Scientist: How can an antibody grip a patch of helices and loops so crowded with acidic side chains, with basic ones scattered among them? The target is a PqqD family protein from a Calditrichota bacterium.

Target sequence: MHYNLDRLKNFVISDTGFIFDPSTGEILNTNEVGCDILRCLQEGITDIDDIKQRILEKYDVDERTADKDIREFIPVLINLGLISMEDS

Starting antibody Fv: VH: EVQLVESGGGLVQPKGSLKLSCAASGFTFGDDSMNWVRQAPGKGLEWVARILYKDKGYVTYYADSVKDRFTISRDDSQSMLYLQMNNLKTEDTAMYYCVRTTFKYWGQGTSVTVSS VL: DIQMTQSPASLSASVGETVTITCRASGNLYNKVAWFQQKQGKSPQLLVYNANYLADGVPSRFSGSGSGTQYSLKINSLQPEDFGSYYCQHRSSNTRTFGGGTKLEIK

Modelled complex:
């Protein structure tokens, strides 16, 4: 539960999956759910239940699907170096 | 289309029992946590009970007003939610709603009247 | 369990006015607050979730705010269809407790 989120601080996140890193000029693509997960992280929200609640309220998906999507997306972000685990 | 249809309401005497049912369709019922909410005539909404979905262990939670008298349960194979109500009191008189985890989808309600 | 106190219990207002409804909690809700509208004879409808996010299809004249133990729903420029009852709900624990409600009537 200890993530370094500094790289995400300045990302520009669209409503449709377009993500821009102004420091590098890189353009990344995800889907609408991925954008909302990134917005949660950008706001400092790392609690899985809080992220899940936001996804469930916005999208017409079941709870199991939201739980799965979030649990699978976080490791992807770590793997891409967009967030990192901190030793505590 | 998501549909939630409650049934099993009726007139019952104090200290009696009643079991409510909710038939769900239009979504994968077993993958959602579910709730019961009630509303006494002319009064506000009161959350009654919640049951988590299978991967969360079917854990249950209750409002203090109904704890130890009501039991929420589910049958995922039939897409059914239940509320067993025991030792009923006049203050349990209400419309009872079946509600999905986000509270975006509500049934039409089933009426319970507890009266001598 | 966290208690919710909603105020006012009733409110009269004219079309075009701005009104604010408040919920206070006995403990920190961490922005896990929802607001509902219920018109007479209908099931409640979600307006706001996570304190300040509008549900799909909800007009922008509705807004939520707050933090900690106090949260508010604001309705700008009241329309005739806005009269009815309003409820806050917390989701910060394993329960889903509602506030006592506010009946909004036309003046």

Colleague: It has to pair charges and hydrogen-bond partners while finding some surface to pack against. All structures and binding changes here come from prediction, not lab measurement. HC and LC mark the antibody's heavy and light chains, numbered sequentially along each, and other residues belong to the target.

Scientist: What happens with LC Lys32 to Gly, LC Tyr49 to Arg and LC Tyr53 to Arg?

Colleague: That variant is predicted to bind more weakly than the start. Originally LC Lys32 rests against Asp50, LC Tyr49 against Arg54 and Glu57, and LC Tyr53 hydrogen-bonds to Glu43 and Arg54. The new pose is uncertain, but two arginines near Arg54 could be repelled.

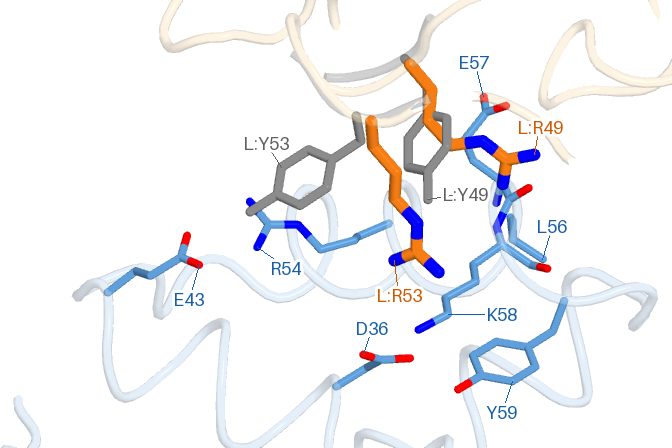
LC Tyr53 to Arg and LC Tyr49 to Arg, overlaid on the earlier pose near Glu43, Arg54 and Glu57, with old side chains gray, new ones orange and target residues blue. Each close-up shows one of several predicted models, with close polar atoms joined by dashes; only those that persist from model to model count as bonds in the text.

Scientist: And HC Asp31 to Arg with HC Tyr53 to Lys?

Colleague: It comes out far behind in the prediction, with no reliable pose. Both original residues lie against Arg64, and HC Tyr53 also hydrogen-bonds to Asp67. Positive charges there may clash with Arg64.

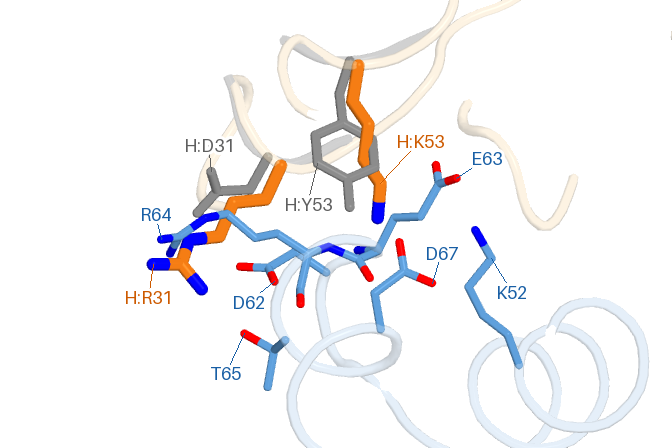
HC Asp31 to Arg and HC Tyr53 to Lys, overlaid on the earlier pose near Asp62, Arg64 and Asp67.

Scientist: What about HC Asp31 to Asn with LC Arg91 to His?

Colleague: The pair is predicted to boost binding and becomes the best design so far. In CDR-H1, HC Asp31 sits uncomfortably close to Asp62. Asparagine keeps the shape and backbone hydrogen bonds, drops the charge and hydrogen-bonds to Asp62. LC Arg91 only grazes Qln53's side of the site, and histidine makes no lasting contact. Relieved repulsion is plausible, though neither mutation is isolated.

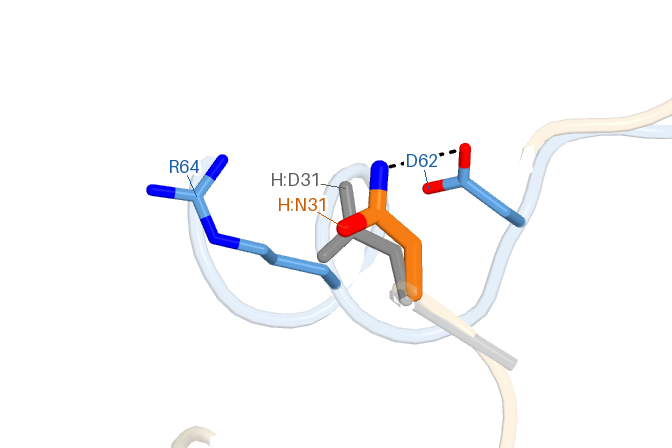
HC Asp31 to Asn beside Asp62 and Arg64.

Scientist: From there, HC Thr102 to Ile, LC Lys32 to Arg and LC His91 back to Arg?

Colleague: This variant is predicted to bind more tightly, so all three carry forward. In CDR-H3, threonine touches only Leu56, whereas the more hydrophobic isoleucine also reaches Gln53 and Glu57. LC Arg32 keeps the salt bridges lysine now makes with Asp47 and Asp50 and adds packing on Asp50. LC Arg91 bridges to Asp50 too. HC Tyr105 loses its hydrogen bond to Asp60, but the gains apparently outweigh that.

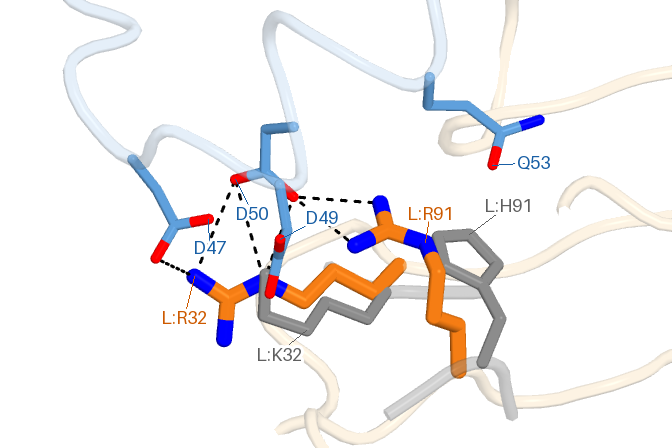
LC Lys32 to Arg and LC His91 to Arg near Asp47, Asp49 and Asp50.

Scientist: How does HC Tyr53 to Ile fare?

Colleague: It is predicted to diminish binding sharply, and no dependable pose emerges. This CDR-H2 tyrosine lies across Glu63 and Arg64 and hydrogen-bonds to Asp67. Isoleucine has neither the flat ring nor the hydroxyl.

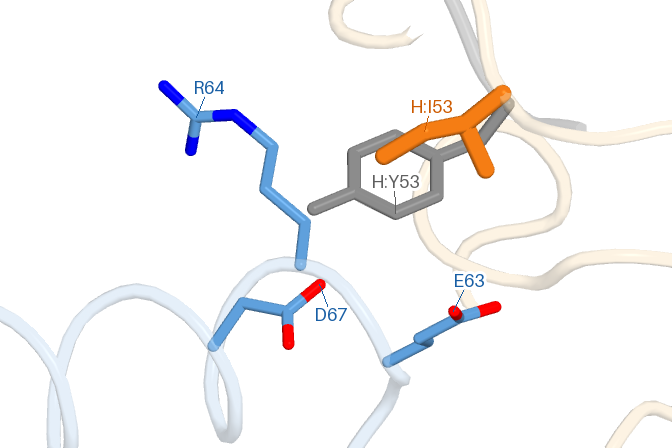
HC Tyr53 to Ile, overlaid on the earlier pose near Glu63, Arg64 and Asp67.

Scientist: LC Ala55 to Val?

Colleague: Predicted binding is essentially unchanged, so alanine stays. Valine turns a glancing contact with Glu57 into packing, which seems to be worth little.

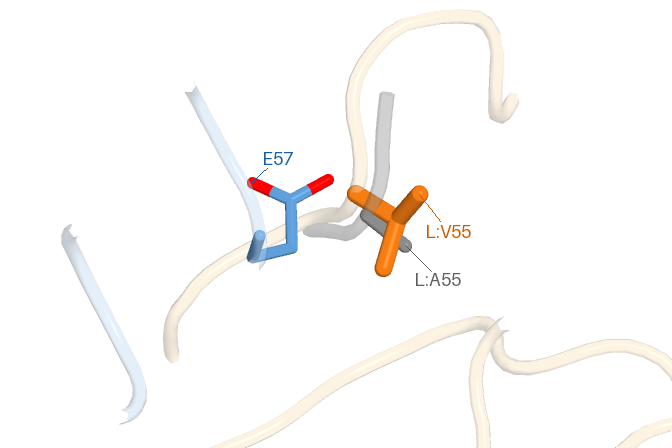
LC Ala55 to Val beside Glu57.

Scientist: Suppose we combine HC Arg50 to His, HC Asp55 to Arg and LC Tyr49 to Phe.

Colleague: They come out far behind in the prediction, with the pose unresolved. HC Arg50 only brushes Glu63, while the framework residue LC Tyr49 covers Gln53, Arg54 and Glu57. HC Asp55 forms a salt bridge with Arg64, so reversing its charge is one suspect.

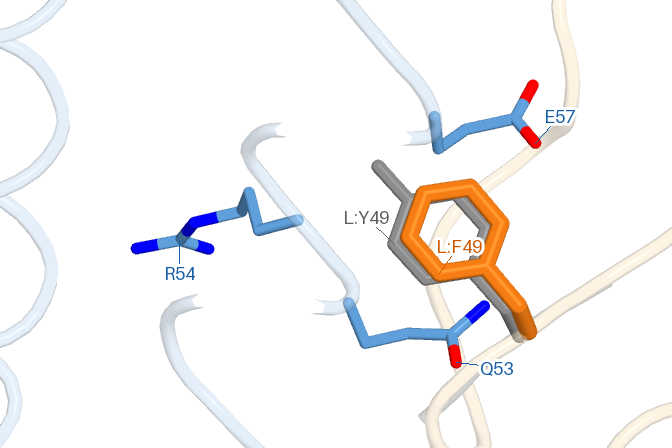
LC Tyr49 to Phe, overlaid on the earlier pose near Gln53, Arg54 and Glu57.

Scientist: What does HC Lys56 to Glu do?

Colleague: It is predicted to boost binding, and this is now the best design so far. Lysine pairs with Asp67 but sits near Lys52. Glutamate pairs with Arg71 instead, while sitting near Asp67. Each has one attraction and one repulsion, so the local contacts don't fully explain the gain. Elsewhere, LC Arg91 adds a salt bridge to Asp49 and packing on Gln53, and LC Ala55 settles against Glu57.

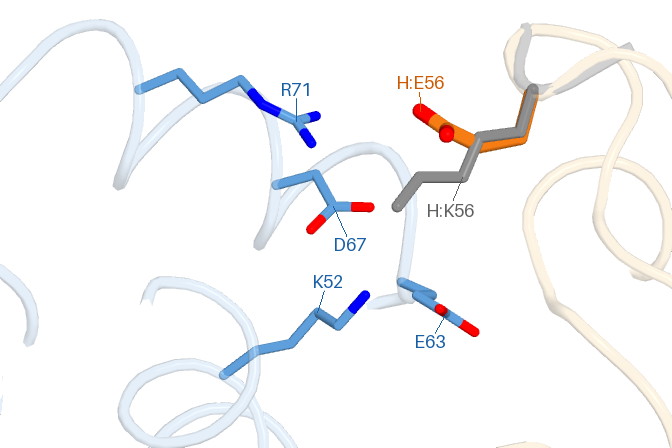
HC Lys56 to Glu among Lys52, Asp67 and Arg71.

Scientist: Next, HC Ile102 to Pro with LC Tyr53 to Gln?

Colleague: That is predicted to bind more weakly. Proline keeps Leu56 but loses Gln53 and Glu57. Glutamine replaces neither the tyrosine's hydrogen bonds to Glu43 and Arg54 nor its packing on Ile45 and Arg54. HC Thr101 also loses its hydrogen bond to Glu63.

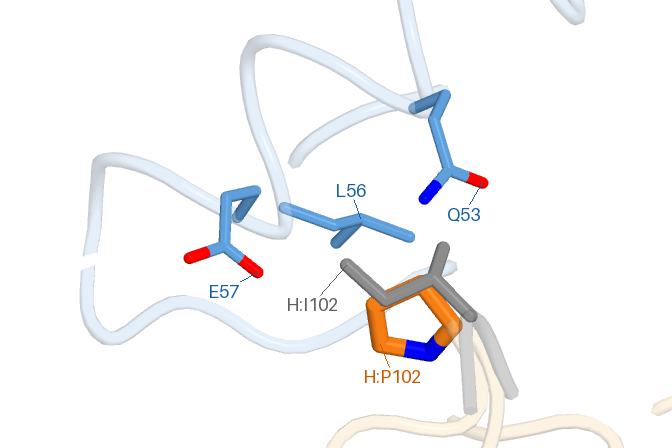
HC Ile102 to Pro near Gln53, Leu56 and Glu57.

Scientist: And HC Ser33 to Ile?

Colleague: It is predicted to diminish binding greatly. Serine holds Glu63 through both backbone and side-chain hydrogen bonds, while isoleucine merely leans on it. HC Tyr53 also loses its bond to Asp67. A new salt bridge from HC Arg100 to Asp60 doesn't compensate, which suggests Glu63 needs a small polar partner here.

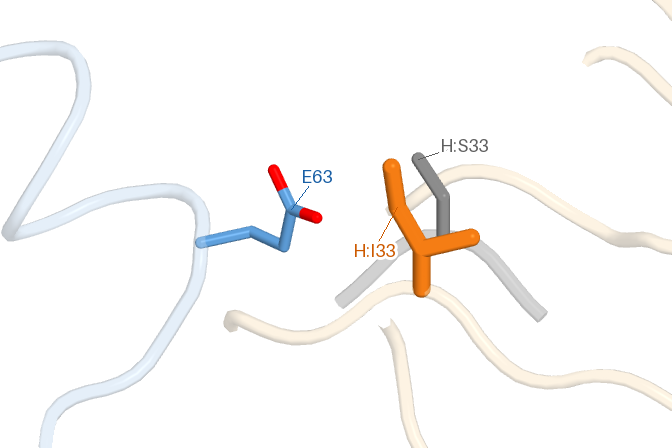
HC Ser33 to Ile beside Glu63.

Scientist: What about HC Ile102 to Tyr?

Colleague: It comes out behind in the prediction. Despite its size, tyrosine contacts only Leu56, giving up Gln53 and Glu57, and LC Arg91 loses its bridge to Asp49. Shape seems to matter more than bulk here.

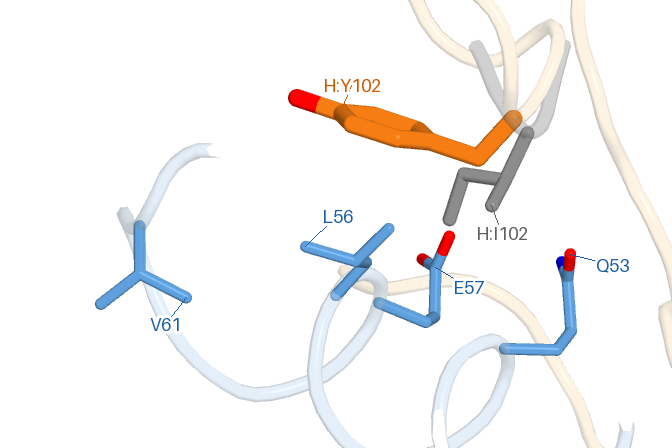
HC Ile102 to Tyr near Gln53, Leu56, Glu57 and Val61.

Scientist: HC Asp32 to Lys with LC Asn50 to Gln?

Colleague: This variant is predicted to bind far more weakly. HC Asp32 lies near the acidic Asp62 and Glu63, yet hydrogen-bonds to the Glu63 backbone. Lysine bonds to the Val61 backbone instead and forms no salt bridge. LC Gln50 keeps asparagine's bond to the Asp50 backbone but shifts its packing from Gln53 to Asp50. The aspartate's backbone grip may outweigh its repulsion, though either mutation could be responsible.

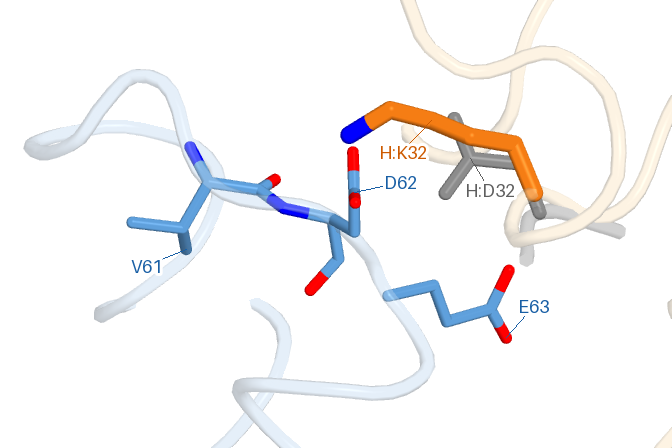
HC Asp32 to Lys near Val61, Asp62 and Glu63.

Scientist: How about HC Ile102 to Thr, LC Arg32 to Lys and LC Tyr53 to Phe?

Colleague: Together they are predicted to diminish binding. Threonine again reaches only Leu56. Lysine keeps both salt bridges but no longer packs against Asp50. Phenylalanine still covers Ile45 and Arg54 but, lacking a hydroxyl, loses the hydrogen bonds to Glu43 and Arg54.

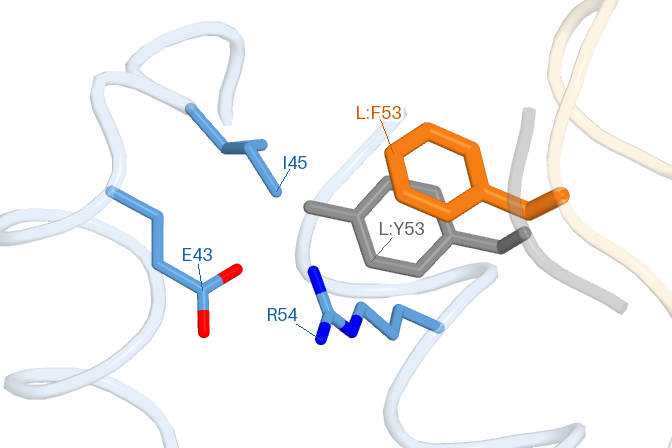
LC Tyr53 to Phe near Glu43, Ile45 and Arg54.

Scientist: And HC Tyr53 to Trp, LC Tyr49 to Ile and LC Leu54 to Ala?

Colleague: The variant comes out behind in the prediction. Tryptophan preserves the packing on Glu63 and Arg64 but not the bond to Asp67. LC Ile49 retains tyrosine's neighbors, and LC Ala54 loses only a faint contact with Glu57. Nearby, LC Tyr53 lets go of Glu43 and LC Asn50 switches its hydrogen bond from Asp50 to Arg54, so the cost may be spread over both chains.

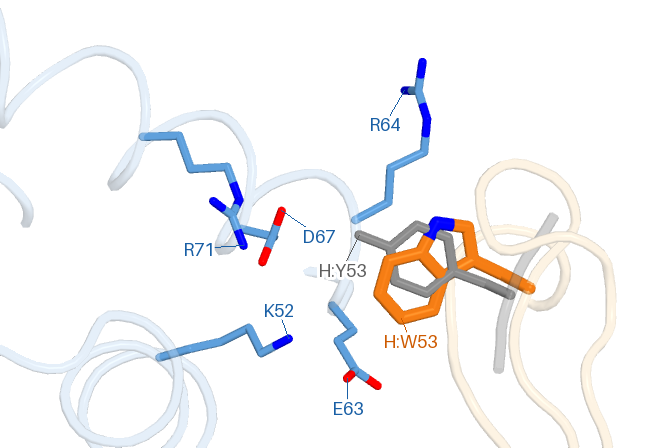
HC Tyr53 to Trp near Glu63, Arg64 and Asp67.

Scientist: What of HC Tyr53 to Phe, HC Asp55 to Thr and LC Tyr49 to Gln?

Colleague: It is predicted to bind more weakly. Phenylalanine drops the Asp67 hydrogen bond, and threonine touches Arg64 without a salt bridge. LC Gln49 gains a bond to the Gln53 backbone but leaves Arg54. LC Tyr53 again loses Glu43.

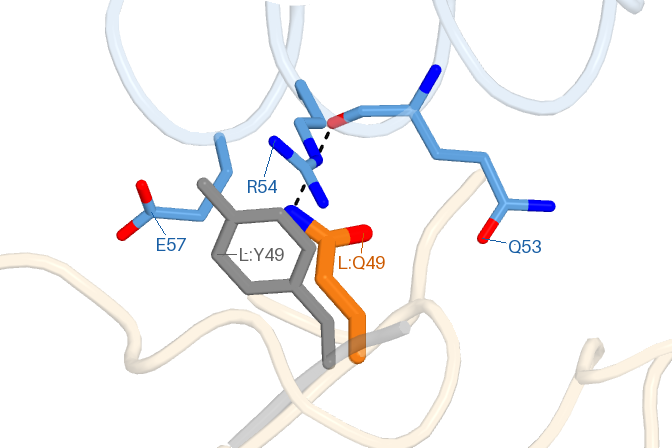
LC Tyr49 to Gln near Gln53, Arg54 and Glu57.

Scientist: And HC Tyr53 to Phe alone?

Colleague: It comes out far behind in the prediction. The ring still lies on Glu63 and Arg64, which points to the hydroxyl and its bond to Asp67 as important. LC Arg91 also loses Asp49 and Gln53. The contacts don't explain why this costs more alone than in the preceding combination.

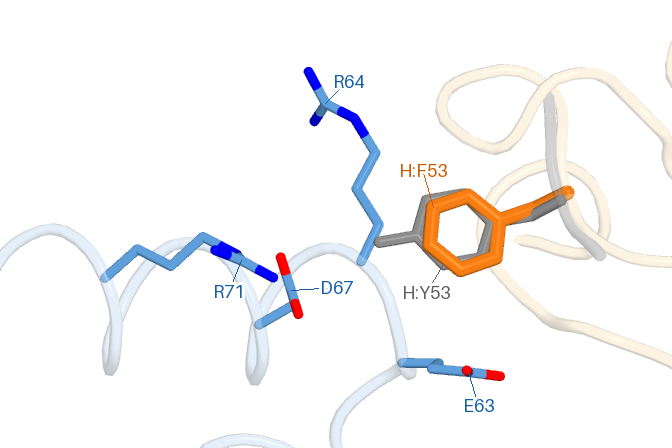
HC Tyr53 to Phe near Glu63, Arg64 and Asp67.

Scientist: HC Arg100 to Ser?

Colleague: That is predicted to diminish binding severely, leaving no trustworthy pose. The arginine only skims Val61 and Asp62, so direct contacts don't account for it. It might shape CDR-H3 or offset the nearby negative charge.

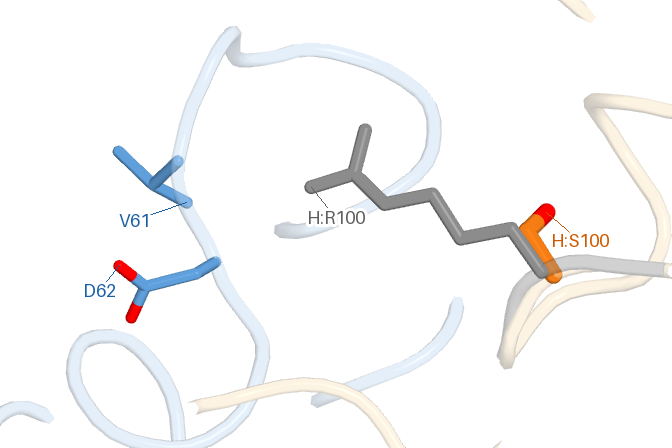
HC Arg100 to Ser, overlaid on the earlier pose near Val61 and Asp62.

Scientist: What about HC Asp32 to Gly with LC Arg91 to Tyr?

Colleague: The pair is predicted to bind much more weakly. Glycine gives up the packing on Asp62 and the bond to the Glu63 backbone. Tyrosine hydrogen-bonds to Gln53 but cannot replace arginine's salt bridges with Asp49 and Asp50. Both losses may contribute.

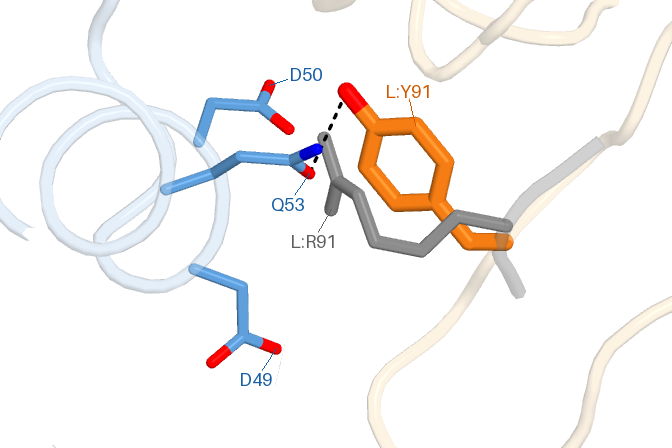
LC Arg91 to Tyr near Asp49, Asp50 and Gln53.

Scientist: Which design is best overall?

Colleague: The one carrying HC Asp31 to Asn, HC Lys56 to Glu, HC Thr102 to Ile and LC Lys32 to Arg. It is predicted to bind far more tightly than the start, with a confidently modelled interface.

Final sequence: VH: EVQLVESGGGLVQPKGSLKLSCAASGFTFGNDSMNWVRQAPGKGLEWVARILYKDEGYVTYYADSVKDRFTISRDDSQSMLYLQMNNLKTEDTAMYYCVRTIFKYWGQGTSVTVSS VL: DIQMTQSPASLSASVGETVTITCRASGNLYNRVAWFQQKQGKSPQLLVYNANYLADGVPSRFSGSGSGTQYSLKINSLQPEDFGSYYCQHRSSNTRTFGGGTKLEIK

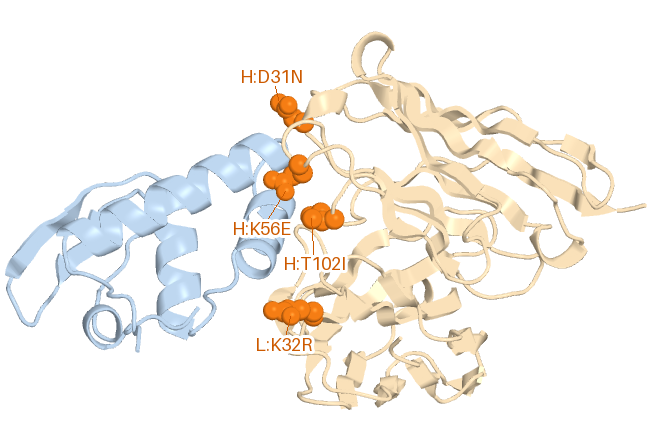
The final complex, with the target pale blue, the antibody pale orange and side chains that differ from the start as orange spheres.

Scientist: So what does this target want from a binder?

Colleague: The predictions favor charges matched patch by patch: LC Arg32 and LC Arg91 at the cluster of Asp47, Asp49 and Asp50, with HC Asp55 and HC Glu56 facing Arg64 and Arg71. Along Asp62 and Glu63, they favor compact hydrogen-bonding residues, namely HC Asn31, HC Asp32 and HC Ser33. HC Tyr53 supplies a ring and a hydroxyl for Arg64 and Asp67, as LC Tyr53 does for Arg54 and Glu43. HC Ile102 provides branched hydrophobic packing across Gln53, Leu56 and Glu57, with LC Tyr49 alongside.

They argue against removing the hydroxyls of HC Tyr53 and LC Tyr53, putting hydrophobic bulk at HC position 33, or adding positive charge beside Arg54 or Arg64. They also caution against replacing HC Arg100 just because it makes little contact.